# Nanobody mutations at the surface of a bacterial mRNA interferase

The target is a bacterial mRNA interferase: MKIGDVYLVEIPTDGGHEQAGLRPALIVQSEEKINELPTVLIVPLTSKTKATIFPFTFLIEPNQSNNLSSSSVALVFQLRAIDKRRLKHKIGKLEKRMILHMKQILKEIMELNTK

The starting nanobody, numbered sequentially along its chain, is: EVKLVESGGGLVQPGGSLRLSCAASGFTFSGDRMGWYRQTPGKQRDLVADILPNDVTYYGDSVKGRFTISRDNTKNTVYLQMNSLKPEDTAVYYCARIARRGDLYSIYWGQGTQVTVSS

In silico complex, binder last:
Amino acid sequence: MKIGDVYLVEIPTDGGHEQAGLRPALIVQSEEKINELPTVLIVPLTSKTKATIFPFTFLIEPNQSNNLSSSSVALVFQLRAIDKRRLKHKIGKLEKRMILHMKQILKEIMELNTK
Amino acid sequence: EVKLVESGGGLVQPGGSLRLSCAASGFTFSGDRMGWYRQTPGKQRDLVADILPNDVTYYGDSVKGRFTISRDNTKNTVYLQMNSLKPEDTAVYYCARIARRGDLYSIYWGQGTQVTVSS
């Protein structure tokens, strides 16, 4: 698994009330030493395209590279760690320019663009 | 009831070809994404290929150019044509229906068919 990969991630089920399901997410974890860690950093995706009104988001249109079913918004401000066992299926990857855009947003969130 | 039945697996020599079929029932076949996944013992199922309702296709890097996914909506069947087979293609191949409800995806699996590539 590499940065920019698109995975379907398992949503936890906690009994008979929640429907089991998978949601798309972006891998933002460096592949260096990733096998030594129990978790992986991800950015969630939503098909609710009005989410672009929030800062630190960007729109992704579906194409053959990312293999998404519909227009999606990357919620970069919701960067989170998840258990690697919740990564179920790679379905595609972002094209290079979108990966670079995501990295720039991450730098802004982390204040890594210092003089 | 969603039902997916794979066929066409078997033993083949390196460089050979196989065609897998998946007969589907219990859902609106033409409206869903369908795919083929494969699994070796002790590993997760990996995407081989999928096909969207508008017939756009996606292939894993290791099979691109060698495998072709297709569907026949009149027979509710999805196919995987596998050419130039290699020993590393040895796996159980699963047909999958990838259903979507809003932001949630669900994957429905067939029983699997064994493909073995050896000399």

All structures and binding outcomes here are computational predictions, and none comes from an assay.

## CDR2 and CDR3 side chains

For binding to the target, tyrosine in place of the binder's Asp50 in CDR2 is predicted to be neutral. Neither version docks reliably, so contacts offer no explanation. The starting nanobody remains the parent sequence, the best design so far.

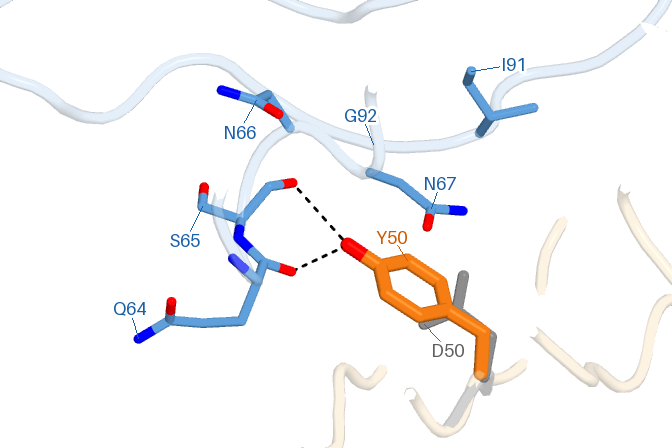
Tyrosine (orange) in place of Asp50 (gray) near target Gln64, Asn67 and Ile91 (blue), with the old binder laid onto the new pose. These views use one predicted model apiece and draw its polar contacts as dashes; a bond that most other predictions lack is treated as absent in the text.

Alanine in place of Tyr58 in CDR2, with phenylalanine in place of Tyr105 in CDR3, is unfavorable for predicted binding. One mutation removes an aromatic ring and the other a hydroxyl, but there is no dependable complex in which to interpret either.

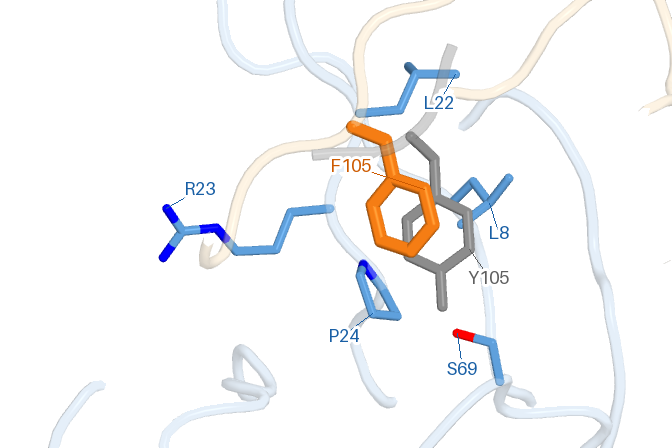
Phenylalanine in place of Tyr105, near target Leu8, Leu22 and Pro24.

Scoring leucine in place of Gly102 with glycine in place of Tyr105 suggests poorer binding. The pair redistributes bulk and flexibility within CDR3, though the binding geometry remains too uncertain to explain the loss.

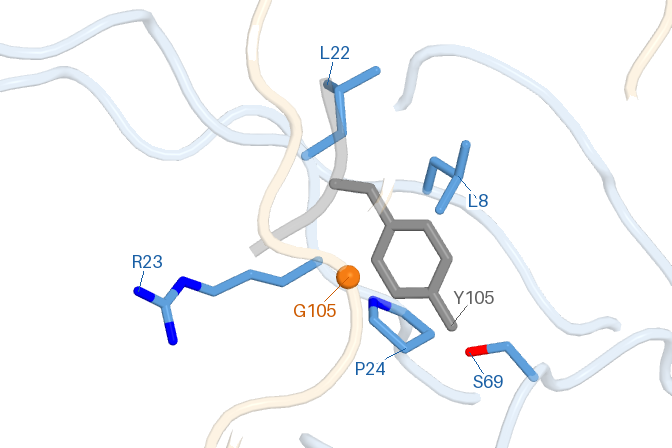
Glycine in place of Tyr105, near target Leu8, Leu22 and Pro24.

Swap in lysine in place of Leu52, and the nanobody ends up a far stronger predicted binder. Where leucine gives no settled complex, this CDR2 lysine hydrogen-bonds to Asn67 in a target loop. Its amine, a donor that leucine lacks, plausibly helps fix the binder's position. This variant becomes the parent sequence.

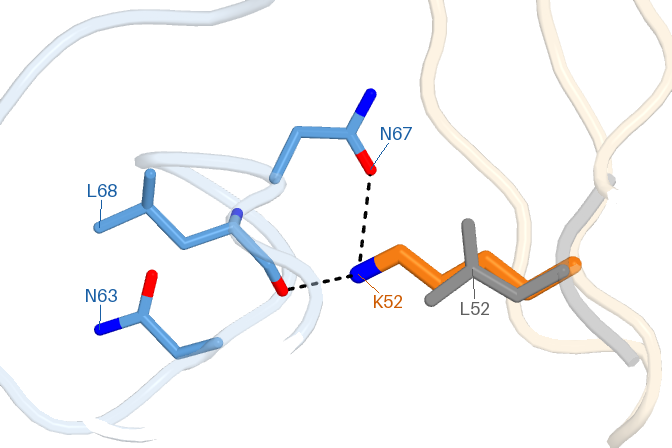
Lysine in place of Leu52, near target Asn63, Asn67 and Leu68.

For modelled binding, arginine in place of Ser106 in CDR3 is neutral. Neither side chain keeps a stable contact with the target, which may explain the indifference to added charge. The parent sequence is retained.

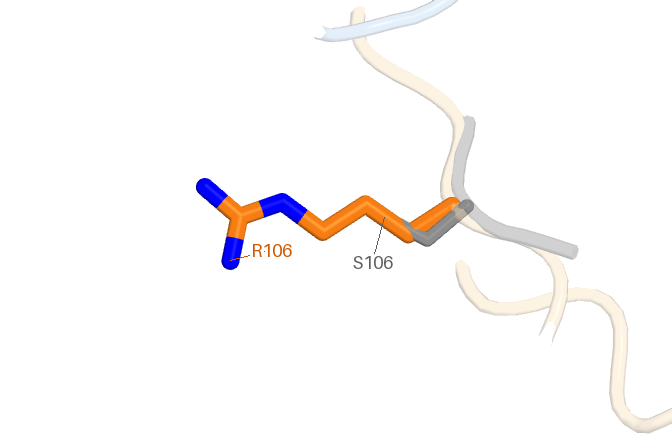
Arginine in place of Ser106, with no target residue close enough to be drawn.

## Contacts around target Leu22, Arg23 and Asn67

Tyrosine in place of Asp103, with arginine in place of Tyr105, is strongly unfavorable for predicted binding. In the parent sequence, Asp103 forms a salt bridge with target Arg23 and hydrogen-bonds to Thr46 and Ser47. Binder Tyr105 rests against target Leu8, Leu22 and Pro24, with a main-chain hydrogen bond to Leu22. The variant no longer docks reliably, perhaps because it brings charge to that nonpolar patch or crowds the neighboring polar site.

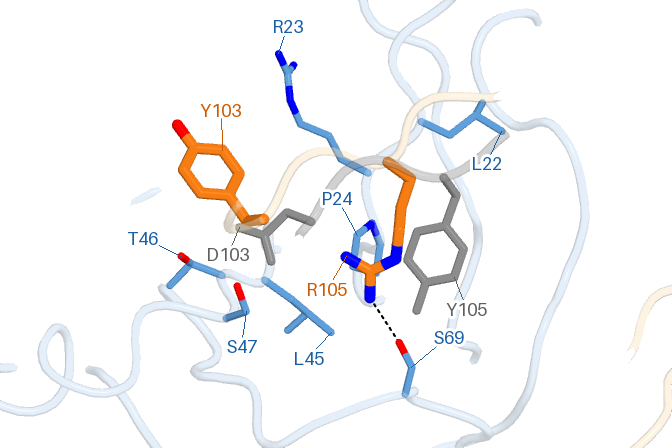
Tyrosine in place of Asp103 and arginine in place of Tyr105, near target Leu22, Arg23 and Ser47.

Scoring glutamate in place of Asp50 with aspartate in place of Val56 suggests much poorer binding. Asp50 hydrogen-bonds to target Asn67 in the parent sequence, while Val56 has no lasting contact. The variant's placement is uncertain, and either the longer acid or the extra negative charge in CDR2 could be responsible.

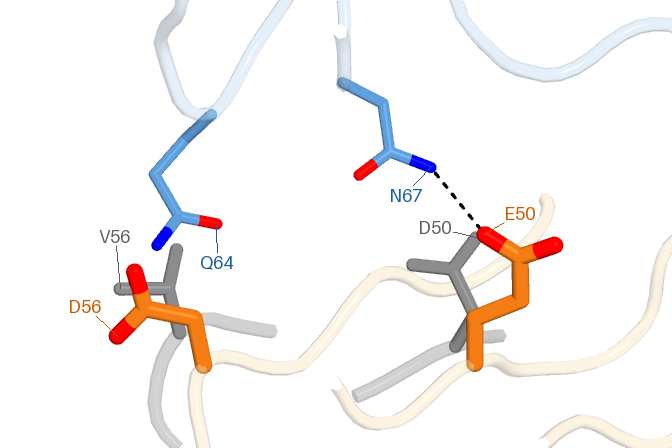
Glutamate in place of Asp50 and aspartate in place of Val56, near target Gln64 and Asn67.

With glycine alone in place of Tyr105, the nanobody ends up a far weaker predicted binder and loses its defined orientation. Glycine could in principle keep the backbone bond to target Leu22, but it cannot cover the nonpolar patch. The ring therefore appears important, although added loop flexibility may also contribute.

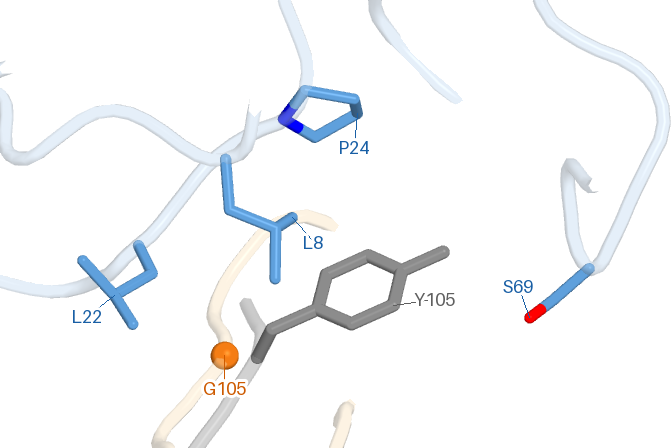
Glycine in place of Tyr105, near target Leu8, Leu22, Pro24 and Ser69.

## CDR3 beside target Ser69 and Ser47

For binding to the target, histidine in place of Arg100 with arginine in place of Ser106 is predicted to be beneficial. His100 lies against target Ser69, as the arginine does, while Arg106 now grazes target Glu18 and Gln19. Elsewhere, the backbone of binder Arg45 gains a hydrogen bond to target His89. Binder Asp103 meets target Pro24 and trades a side-chain bond to Ser47 for a backbone one, and binder Ile107 leaves target Leu8. The earlier neutrality of Arg106 points toward His100, though the two may cooperate. Both enter the parent sequence.

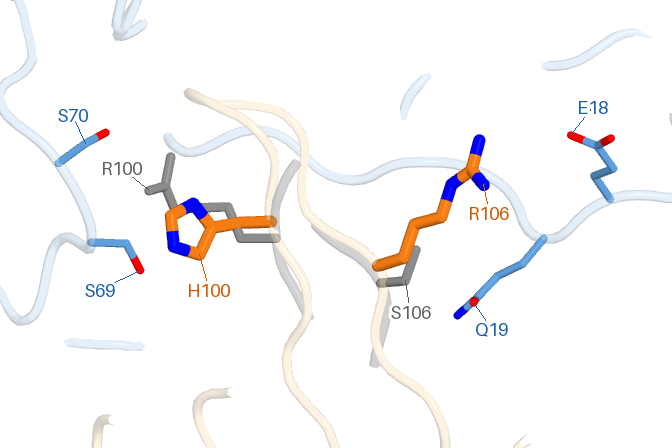
Histidine in place of Arg100 and arginine in place of Ser106, near target Glu18, Gln19 and Ser69.

Glycine in place of Asp103 is favorable for computed binding and is carried forward. The salt bridge to target Arg23 disappears, along with the contacts to Pro24 and Thr46. The backbone hydrogen bond to target Ser47 survives, however, and binder Gly102 now bonds to that serine too. Glycine may let the loop settle more comfortably, and the salt bridge may barely repay the cost of stripping water from its charges.

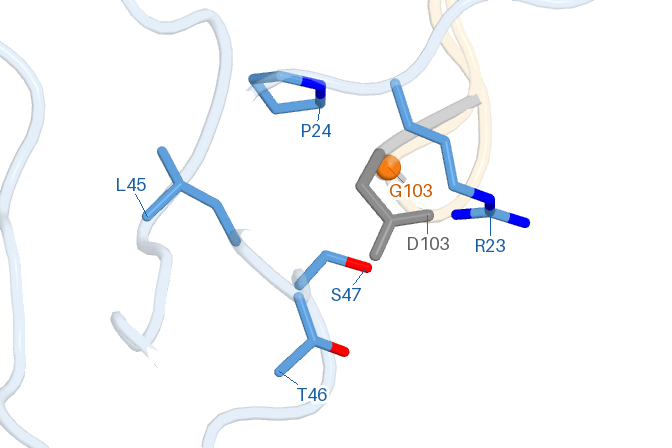
Glycine in place of Asp103, near target Arg23, Thr46 and Ser47.

## The target's Asn67 loop and neighboring strands

Scoring leucine in place of Tyr58 with proline in place of Leu104 suggests much poorer binding. In the parent sequence, Tyr58 lies across target Asn67, Ile91 and Gly92, and Leu104 against target Gly21 and Arg23. The variant yields no trustworthy complex, which could reflect loss of the flat ring, proline's constraint on CDR3, or both.

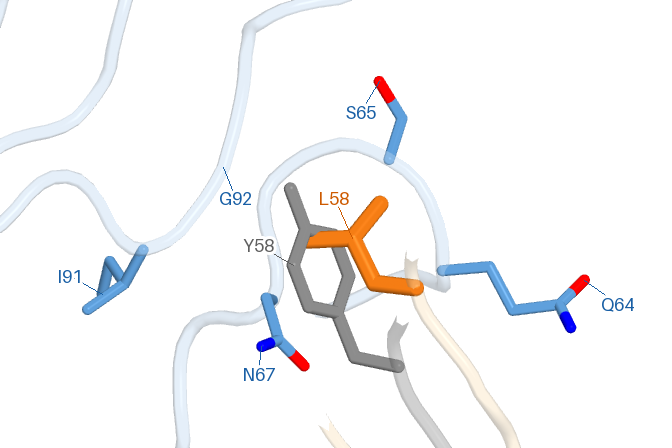
Leucine in place of Tyr58, near target Asn67, Ile91 and Gly92.

Put threonine in place of Arg33 and glycine in place of Asp55, and the nanobody ends up a stronger predicted binder. Arg33 in CDR1 hydrogen-bonds to target Ser69 and the Asn67 backbone, whereas Thr33 makes no persistent contact, and neither does either residue at position 55. Binder Lys52 now reaches the Asn67 backbone, suggesting that the shorter threonine makes room for it, although Gly55 could also reshape CDR2. Both mutations join the parent sequence.

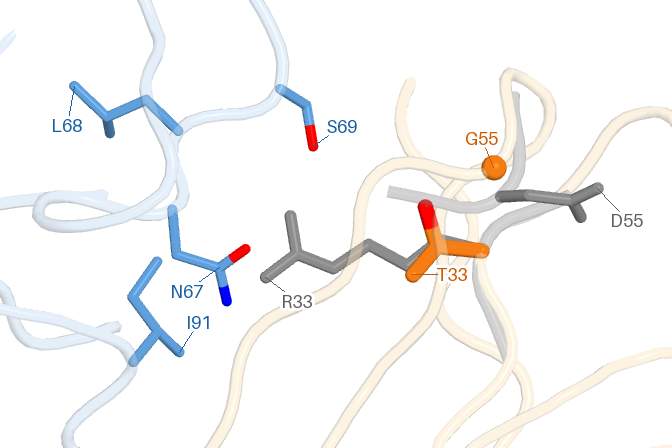
Threonine in place of Arg33 and glycine in place of Asp55, with target Asn67, Leu68 and Ser69.

For predicted binding, leucine in place of Tyr105 with alanine in place of Tyr108 is highly detrimental. Leu105 keeps the contacts with target Leu8 and Leu22, including the backbone bond. It loses Pro24, as well as the packing and hydrogen bonds that Tyr105 by now makes with target Ser69. Ala108 gives up only a glancing contact with target Gln19. Binder His100 also loses its contact with Ser69, and Gly102 its bond to Ser47. Position 105 seems the likelier cause, though this variant does not isolate it.

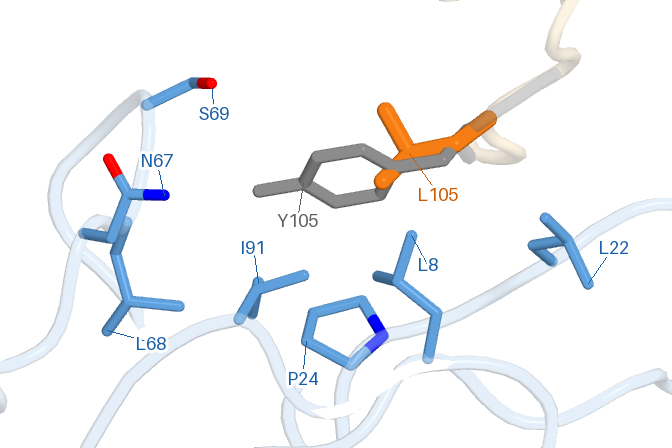
Leucine in place of Tyr105, near target Leu8, Leu22, Pro24 and Ser69.

Leucine in place of Lys52, with arginine in place of His100, is strongly unfavorable for modelled binding. Restoring these starting residues leaves the docking unresolved. Leucine cannot reproduce the lysine's hydrogen bonds to target Asn67, a likely cost given the earlier result at position 52, but replacing the histidine beside target Ser69 may also matter.

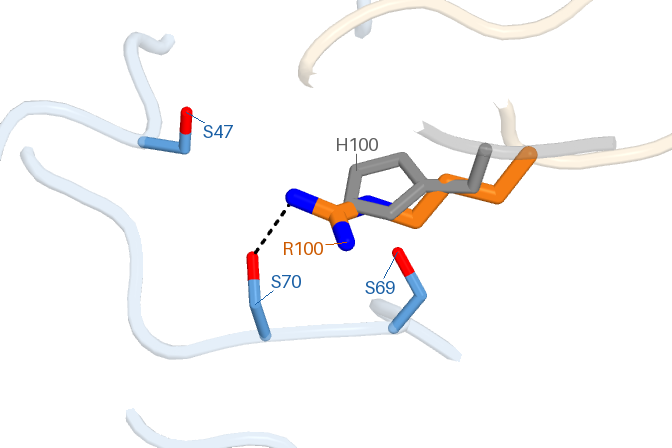
Arginine in place of His100, near target Ser47, Ser69 and Ser70.

Scoring phenylalanine in place of Thr57 with valine in place of Ile107 suggests poorer binding. Position 57 keeps its backbone hydrogen bond to target Gln64, while position 107 shifts from target Leu22 to His89. The backbone bonds from binder Arg45 to His89 and from Gly102 to Ser47 are lost. The shorter valine may fit the nonpolar surface less well, although an effect of the bulky phenylalanine cannot be excluded.

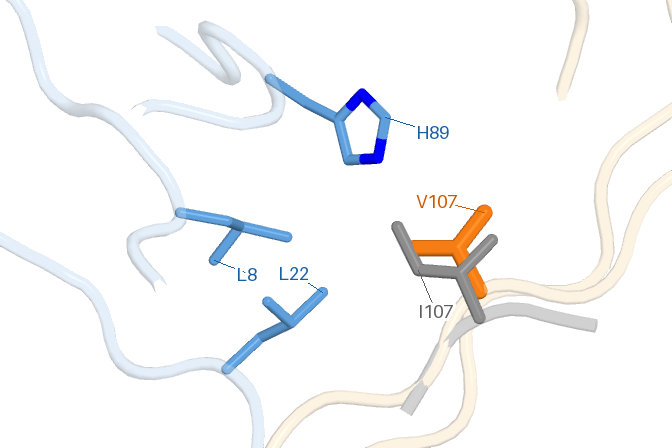
Valine in place of Ile107, near target Leu8, Leu22 and His89.

Swap in arginine in place of Tyr58, and the nanobody is expected to bind far more weakly. The tyrosine's packing against target Asn67, Ile91 and Gly92 gives way to an ill-defined complex. A flexible, charged side chain probably suits this surface less than a flat ring does, consistent with the losses in the variants carrying alanine or leucine here.

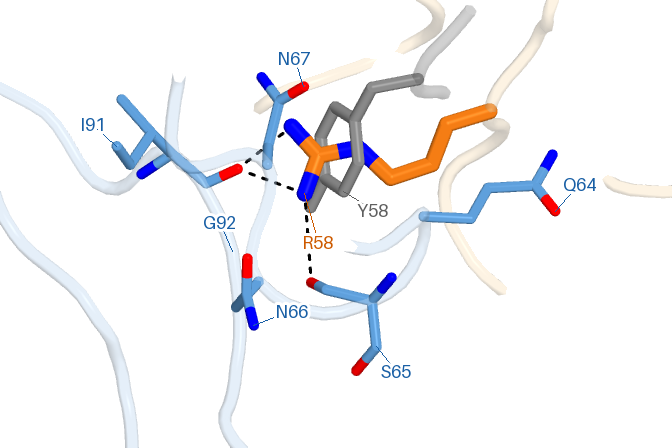
Arginine in place of Tyr58, near target Asn67, Ile91 and Gly92.

## The interface as a whole

The best design carries Thr33, Lys52, Gly55, His100, Gly103 and Arg106, and is predicted to bind far better than the starting nanobody, with a confidently modelled interface.

Its sequence is: EVKLVESGGGLVQPGGSLRLSCAASGFTFSGDTMGWYRQTPGKQRDLVADIKPNGVTYYGDSVKGRFTISRDNTKNTVYLQMNSLKPEDTAVYYCARIAHRGGLYRIYWGQGTQVTVSS

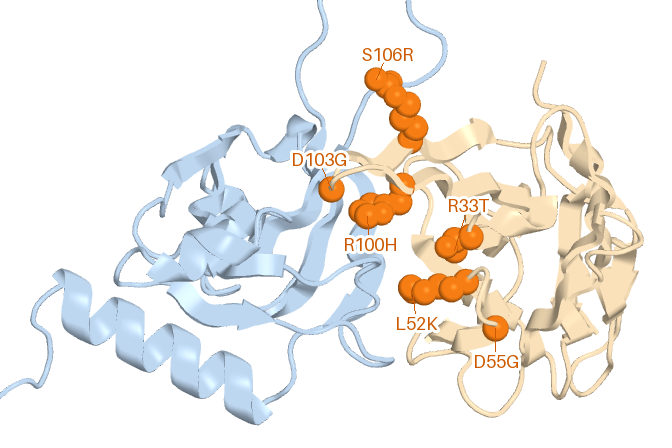
The final complex, with the target pale blue, the binder pale orange and the side chains that differ from the start as orange spheres.

The predictions favor tyrosines at binder positions 58 and 105, the first lying over target Ile91 and Gly92, the second covering Leu8, Leu22 and Pro24 while hydrogen-bonding to Ser69. They also favor polar partners for target Asn67, above all a long donor such as Lys52, accompanied by Asp50. In CDR3, the preferred arrangement has histidine at 100, glycines at 102 and 103 offering their backbones to target Ser47, and aliphatic side chains at 104 and 107. Framework residues Tyr37, Gln44, Arg45, Leu47 and Trp109 complete the interface along target Leu87, His89 and Ile91, though their importance is untested.

The predictions disfavor replacing either tyrosine or returning position 52 to leucine. On evidence from paired mutations only, they also caution against bulk at 103, proline at 104, a shorter side chain at 107 and longer or additional acids in CDR2. The salt bridge to target Arg23 appears dispensable.